Target, an Actinomycetota polyketide cyclase: MARYVGTVQSNRPADEVFEDLADFTSVAQWDPGVASCEHTGGRKGEVGCRFHVVQDTTGPDIGIDYAITEIEHPRRVVLRGTNAWLVSIDVIVVEPTATGCEVTYDATIKLKGPLALADPLMSLGLKRIGAKAKKGLTDHVNA

Starting design, an 81-residue minibinder: MTAEQRRLYDEYEELARAFGLDPDDPEASAERLLRLSAEELERYADETLEFFRAFGVSPDSPFFQALRRMFERLIAEAEAQ

Predicted structure:
């Protein structure tokens, strides 16, 4: 299991930032490793809303199907992503601060079956991808 | 898993432990990988890629290619130290 946790600050209102990020199509705007993200079903802002993400990281394109599995407006959303090789749990929390808000992005990736033997390498890869994504997220929530 | 796949899996876990990696603690194992010498990483990479190939993962798959590129990067970093 590979995990990345990133925390960024924004000068924008927490509710505004949360609703932008909870529409996961926004991920294509801020995560440089995401080539595209399309809404594929369900209602936006609700459990069961689904997306298809294409990641363009380290060369090979990787498609992942995400769904919102939990959402607590306007503070917390959980997305579960799957494909043939992995499960991803992405948690976005937005907390108000005196000057705006603080965004925490907590991503856990588990490789399926025997592929999990590569989890240490996935963990290193996720940390590197996460550092670039953190910068993109910071820029996005302060734009 | 077939009986042969189970045997390969168990053998690879023993190999990983010989490199000081803990199959039950991927984060600690990731930290250990960063401390391996370039020579140790080359040996571990060869064994890991052969395991996945023998287990039935195509060398042309995105998973296999991403894994190979990660090893190349780690080895280059270790050589620069």
């Amino acid at each position: 299991m590979a995990r990345y946790v990133g925390t960024v600050q924004s000068n924008r209102p927490a509710d505004e930032v949360f609703e932008d990020l909870a529409d996961f199509t926004s991920v294509a705007q801020w995560d440089p490793g995401v080539a595209s993200c399309e809404h594929t079903g369900g209602r936006k802002g609700e459990v069961g809303c689904r997306f298809h993400v294409v990641q363009d990281t380290t060369g090979p394109d990787i498609g992942i199907d995400y769904a919102i599995t939990e959402i607590e407006h306007p503070r917390r959303v959980v997305l579960r992503g799957t494909n043939a090789w992995l499960v991803s749990i992405d948690v976005i929390v937005v907390e108000p601060t005196a000057t705006g808000c603080e965004v925490t992005y907590d991503a856990t990736i588990k490789l399926k079956g025997p592929l999990a033997l590569a989890d240490p390498l996935m963990s290193l890869g996720l940390k590197r991808i996460g550092a670039k994504a953190k910068k993109g997220l910071t820029d996005h929530v302060n734009a | 898993m077939t009986a042969e796949q189970r045997r390969l899996y168990d053998e690879y876990e023993e190999l990983a432990r010989a490199f000081g990696l803990d199959p039950d603690d991927p984060e600690a194992s990731a930290e250990r990988l960063l401390r391996l010498s370039a020579e140790e990483l080359e040996r571990y990479a060869d064994e890991t890629l052969e395991f996945f190939r023998a287990f039935g993962v195509s060398p042309d798959s995105p998973f296999f290619q991403a894994l190979r590129r990660m090893f190349e990067r780690l080895i280059a970093e270790a050589e620069a130290q």

The helical binder covers a largely hydrophobic stretch of the target, including Pro114, Leu115, Leu117, Pro120, Leu121 and Leu124. Target Arg128 and the loop from Thr58 to Pro60 border this patch. All structures and outcomes here are computed, and none has been checked by experiment.

## Mutant 1

Q: Binder Glu13, in helix 1, grazes target Leu117, while Phe52, in helix 3, rests on target Leu115 and Ala118. What do Glu13→Phe and Phe52→Leu do?

A: The mutant ranks lower than the starting design. It has no reliable placement on the target, so contacts cannot show which mutation is responsible.

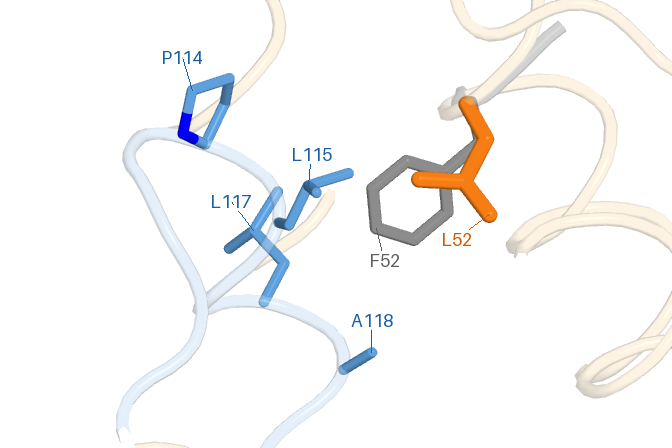
Phe52→Leu near target Pro114, Leu115, Leu117 and Ala118, with the old side chain gray, the new one orange and target residues blue. In every panel, a dashed line is a polar contact in that particular model; the text goes by what most predictions agree on, which may be fewer bonds.

## Mutant 2

Q: Binder Leu34, in helix 2, contacts target Leu124, and Glu77, in helix 4, forms a salt bridge with target Arg128. How do Leu34→Tyr and Glu77→Ile fare?

A: They are predicted to be strongly deleterious, leaving the binder's position uncertain. Isoleucine cannot form the salt bridge, and tyrosine may be too bulky.

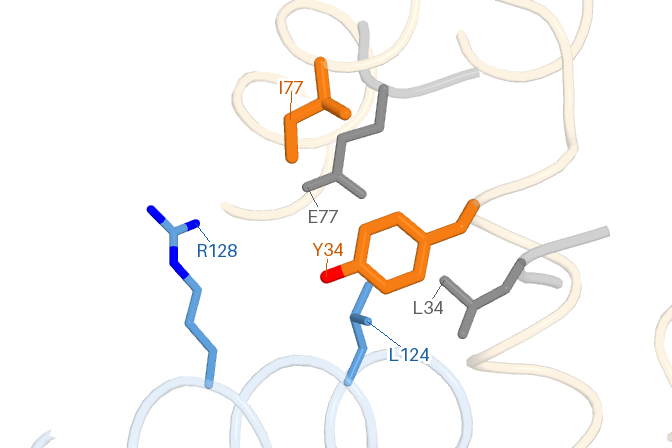
Leu34→Tyr and Glu77→Ile with target Leu124 and Arg128.

## Mutant 3

Q: Binder Glu27, in helix 2, skims target Arg3 and Ser123. What if Glu27→Asp accompanies Glu77→Gln at the salt bridge?

A: The design ranks lower. Asp27 gains a hydrogen bond to target Ser123 and a salt bridge to Lys127, but Gln77 holds target Arg128 by only a hydrogen bond, and binder Arg69 loses its bond to the target's Thr58 backbone. The losses may outweigh the gains.

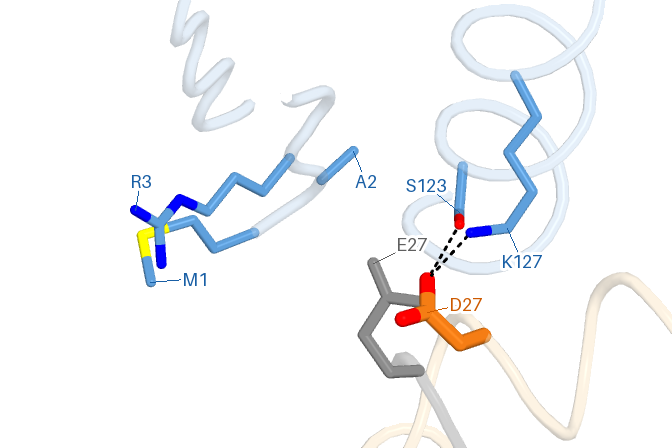
Glu27→Asp with target Arg3, Ser123 and Lys127.

## Mutant 4

Q: What does Glu13→Val do alone, at the binder's light contact with target Leu117?

A: It ranks far lower, and no dependable complex emerges. Valine's branched side chain may destabilize helix 1, or the lost charge may matter.

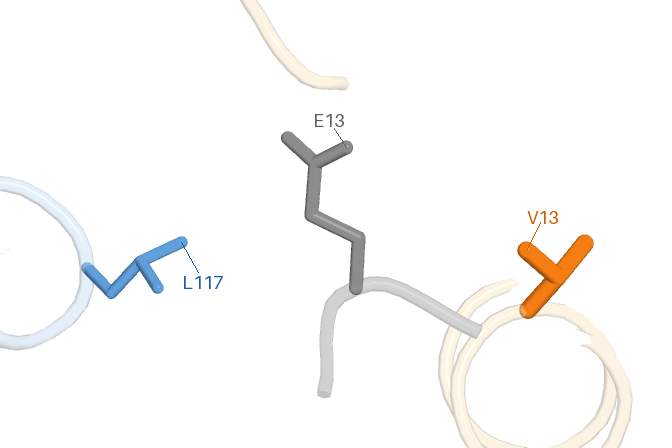
Glu13→Val, laid onto the earlier design's pose, beside target Leu117.

## Mutant 5

Q: Binder Leu34 meets target Leu124, and Met70, in helix 4, meets target Leu121. What follows from Leu34→Ala and Met70→Phe?

A: The pair ranks higher and becomes the running best. Ala34 hardly reaches Leu124, while Phe70 spreads across target Leu121, Leu124, Gly125 and Arg128. The ring's broader coverage is a plausible cause, though neither mutation is tested alone.

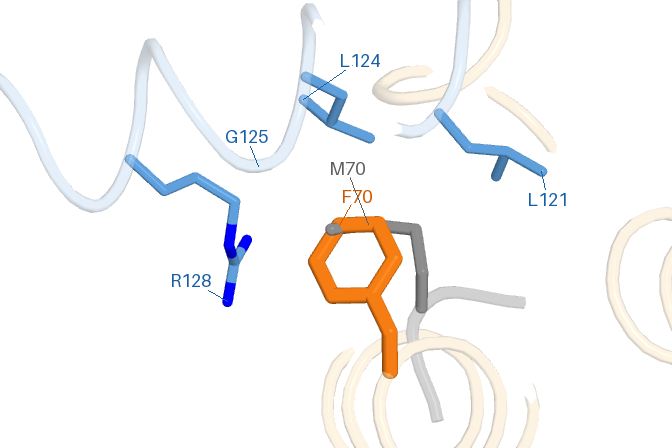
Met70→Phe with target Leu121, Leu124, Gly125 and Arg128.

## Mutant 6

Q: Binder Arg69, in helix 4, hydrogen-bonds to the target's Thr58 backbone and touches Gly59. How does Arg69→Lys compare?

A: It is predicted to be beneficial and is kept. Lysine lies against both loop residues without that bond, and binder Glu27 and Phe63 pick up target Lys127 and Ala118, respectively. Small packing adjustments may explain the gain.

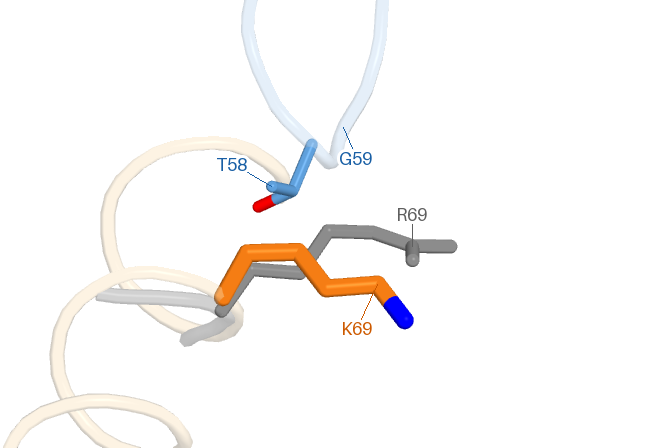
Arg69→Lys beside target Thr58 and Gly59.

## Mutant 7

Q: Binder Tyr9, in helix 1, covers target Pro114 and Leu117, while Leu33, in helix 2, covers target Pro120 and Leu121. What about Tyr9→Ile with Leu33→Phe?

A: This ranks far below the running best. The binder shifts, with Ile9 keeping only Leu117 and Phe33 moving to target Leu124. Both replacements are hydrophobic, which suggests that shape matters too.

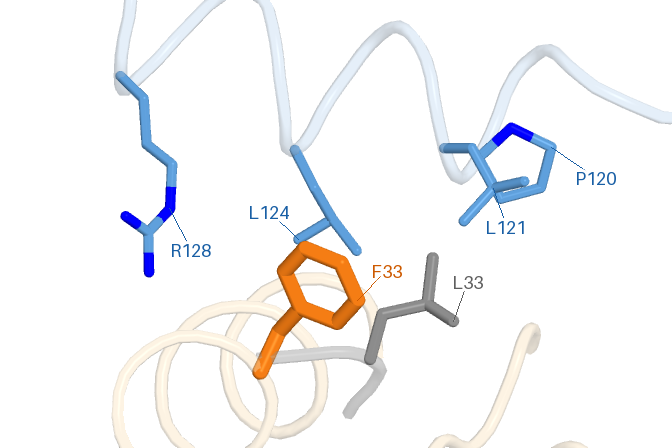
Leu33→Phe with target Pro120, Leu121, Leu124 and Arg128.

## Mutant 8

Q: Binder Tyr44, in helix 3, touches target Leu121, and Glu77 still pairs with target Arg128. What comes of Tyr44→Trp and Glu77→Phe?

A: The prediction is strongly deleterious, with no trustworthy pose. Every replacement of Glu77 has ranked lower, hinting that its charge matters, although each came with another mutation.

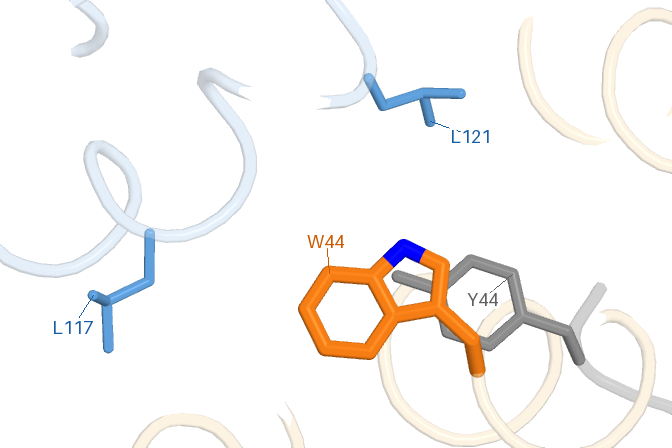
Tyr44→Trp near target Leu117 and Leu121.

## Mutant 9

Q: Binder Ser29, in helix 2, sits against target Pro120, and Lys69 against target Thr58 and Gly59. How do Ser29→Gly and the reversion Lys69→Arg fare?

A: They rank higher, and both carry forward. Gly29 only brushes Pro120, Arg69 hydrogen-bonds to Thr58, and binder Phe51 and Val57 gain hydrophobic contacts while Tyr44 and Phe63 lose some. Since lysine outranked arginine earlier, glycine may be helping the binder resettle, but its effect is not isolated.

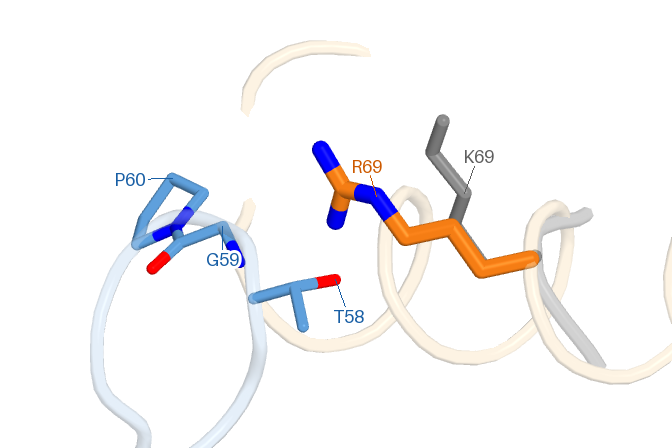
Lys69→Arg with target Thr58, Gly59 and Pro60.

## Mutant 10

Q: Binder Glu27 now has no consistent partner on the target. What is the effect of Glu27→Gly?

A: The mutant ranks far lower. Gly27 makes faint contact with target Ser123 and Lys127, and binder Pro62 loses target Asp61. These changes explain little; another glycine may loosen helix 2 in this sequence.

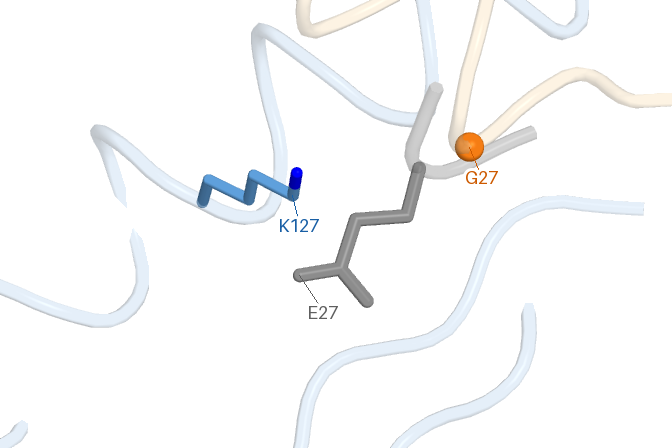
Glu27→Gly near target Lys127.

## Mutant 11

Q: Binder Tyr12, in helix 1, lies on target Leu117 and Ala118, and Ala30, in helix 2, on target Ser123 and Leu124. What do Tyr12→Thr and Ala30→Gly bring?

A: Together they are predicted to be strongly deleterious. Thr12 retains only Leu117, and Gly30 scarcely meets target Pro120 and Leu124. A new salt bridge from binder Glu31 to target Lys127 apparently cannot offset the thinner packing.

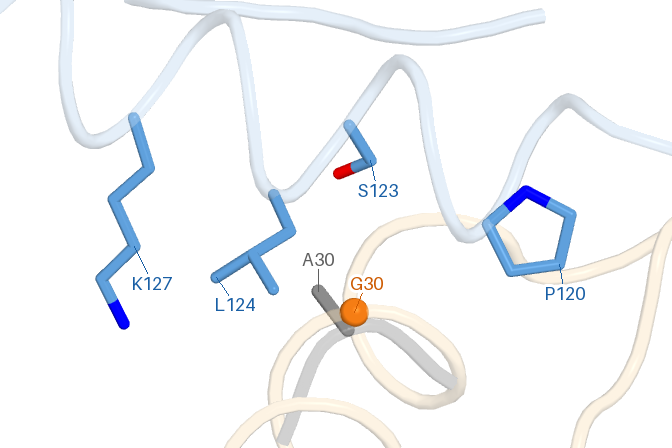
Ala30→Gly with target Pro120, Ser123, Leu124 and Lys127.

## Mutant 12

Q: Binder Phe51, in helix 3, spans target Pro114, Leu115 and Leu117, while Phe71, in helix 4, contacts target Leu121. Where do Phe51→Trp and Phe71→Leu rank?

A: Lower than the running best. Leu71 keeps Leu121, but Trp51 loses Pro114, and binder Val57 parts from target Trp85. The larger ring may fit this patch less well.

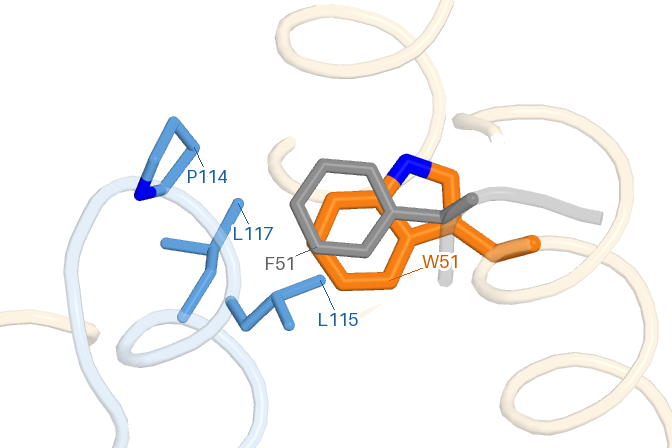
Phe51→Trp with target Pro114, Leu115 and Leu117.

## Mutant 13

Q: With binder Ala30 against target Ser123 and Leu124, and Phe51 on the same patch as before, what do Ala30→Leu and Phe51→Met do?

A: They are predicted to be deleterious. Leu30 contacts only target Leu124, and Met51 only target Leu117. Extra bulk at position 30 or the missing ring at 51 could be responsible.

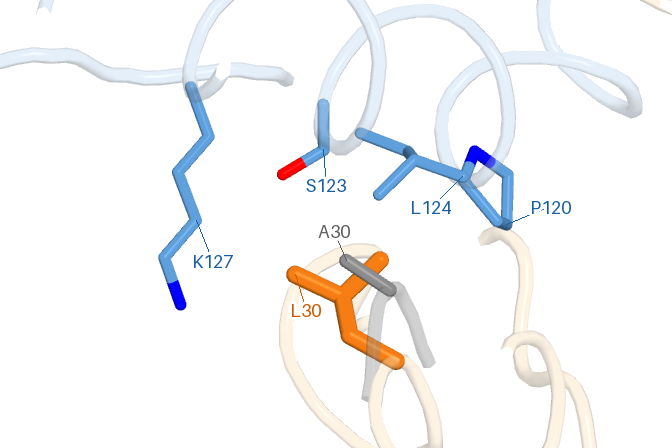
Ala30→Leu with target Pro120, Ser123, Leu124 and Lys127.

## Mutant 14

Q: In binder helix 4, Arg69 hydrogen-bonds to target Thr58, and Arg73 just reaches target Arg128. What happens with Arg69→Tyr and Arg73→Lys?

A: The pair is predicted to be about neutral and is not kept. Tyr69 rests on target Thr58 and Gly59, while Lys73 puts its positive charge near Arg128. The hydrogen bond to this loop seems dispensable.

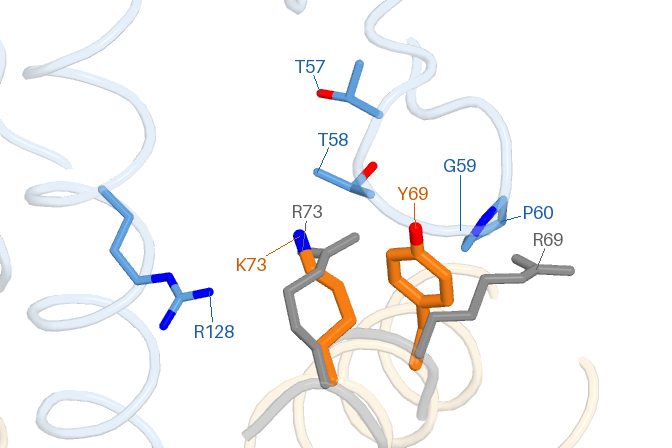
Arg69→Tyr and Arg73→Lys with target Thr58, Gly59 and Arg128.

## Mutant 15

Q: Binder Leu67, in helix 4, touches target Leu121, while Glu27 still lacks a stable contact. How does Glu27→Gly fare alongside Leu67→Ser?

A: The combination ranks higher and becomes the running best. Ser67 has no lasting target contact and Gly27 grazes target Ser123, but binder Pro26 gains a backbone hydrogen bond to Ser123, and Ala66 reaches target Thr57. Glu27→Gly alone ranked far lower on the same design, so Leu67→Ser makes the difference in this setting, perhaps by letting the helices settle differently.

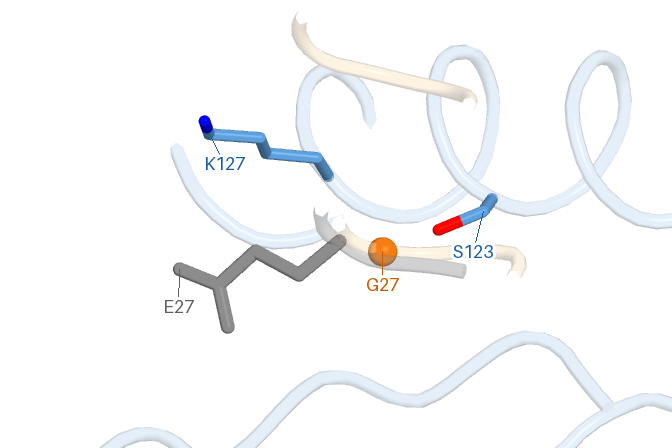
Glu27→Gly with target Ser123 and Lys127.

## Mutant 16

Q: Binder Glu13 now leans on target Leu117. What does Glu13→Asp do?

A: It ranks far lower. Asp13 keeps the charge and the contact, though binder Ala34 loses target Leu124. Aspartate, valine and phenylalanine all favor helices less than glutamate does, so the stability of helix 1 may be the common thread.

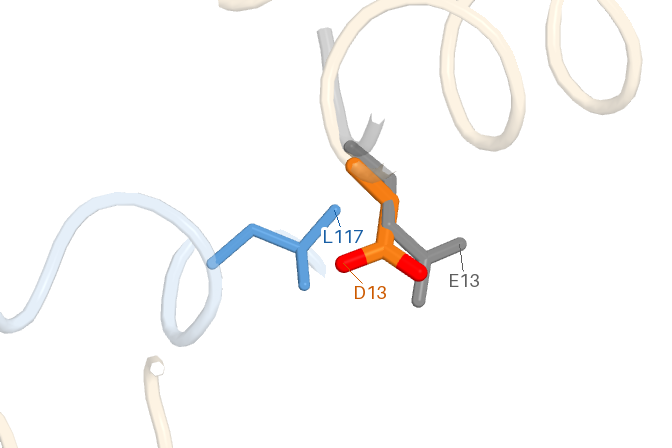
Glu13→Asp beside target Leu117.

## Mutant 17

Q: Binder Phe51 covers target Pro114, Leu115 and Leu117, and Phe63, in helix 4, meets target Trp85, Leu111 and Met122. What results from Phe51→Tyr and Phe63→Leu?

A: The mutant ranks lower. Tyr51 hydrogen-bonds to the Pro114 backbone but loses Leu115, and Leu63 keeps only Trp85. The new bond probably does not repay the lost hydrophobic contact.

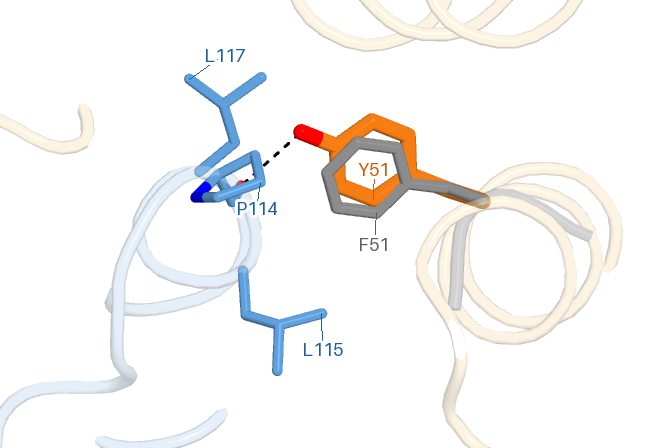
Phe51→Tyr with target Pro114, Leu115 and Leu117.

## What the predictions favor

The best design overall is mutant 15: MTAEQRRLYDEYEELARAFGLDPDDPGAGAERLARLSAEELERYADETLEFFRAFGVSPDSPFFQASRRFFERLIAEAEAQ

It ranks far higher than the start and has a confidently predicted interface. It carries Glu27→Gly, Ser29→Gly, Leu34→Ala, Leu67→Ser and Met70→Phe.

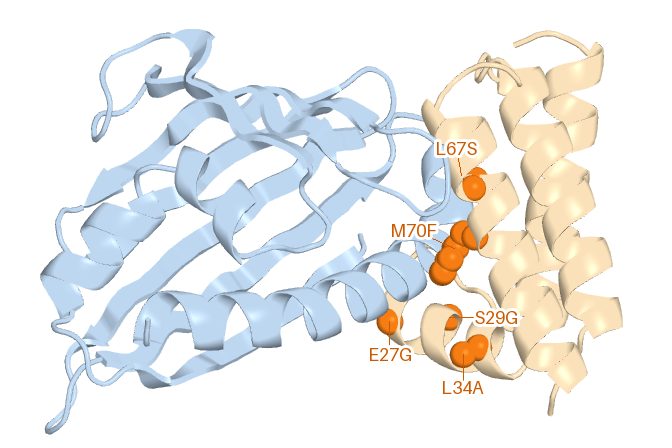
The final complex, with the target pale blue, the binder pale orange and side chains that differ from the start as orange spheres.

The predictions favor aromatic binder residues along the target's hydrophobic stretch. Tyr9, Tyr12, Phe51, Phe52 and Phe55 surround target Pro114 to Ala118. Binder Phe63 meets target Trp85, Leu111 and Met122, while binder Phe70, helped by Leu33, Phe71 and Leu74, covers target Leu121 and Leu124.

Elsewhere on the binder, they favor alanine at 30, glutamate at 13, and Glu77 opposite target Arg128. Position 69 accepts several large side chains. Glycine at 27 is favored only alongside Ser67, and many of the other preferences also rest on paired mutations.

The predictions argue against replacing Glu13, removing the charge at 77, resizing Ala30 or Phe51, and giving up close hydrophobic packing for an extra hydrogen bond or salt bridge.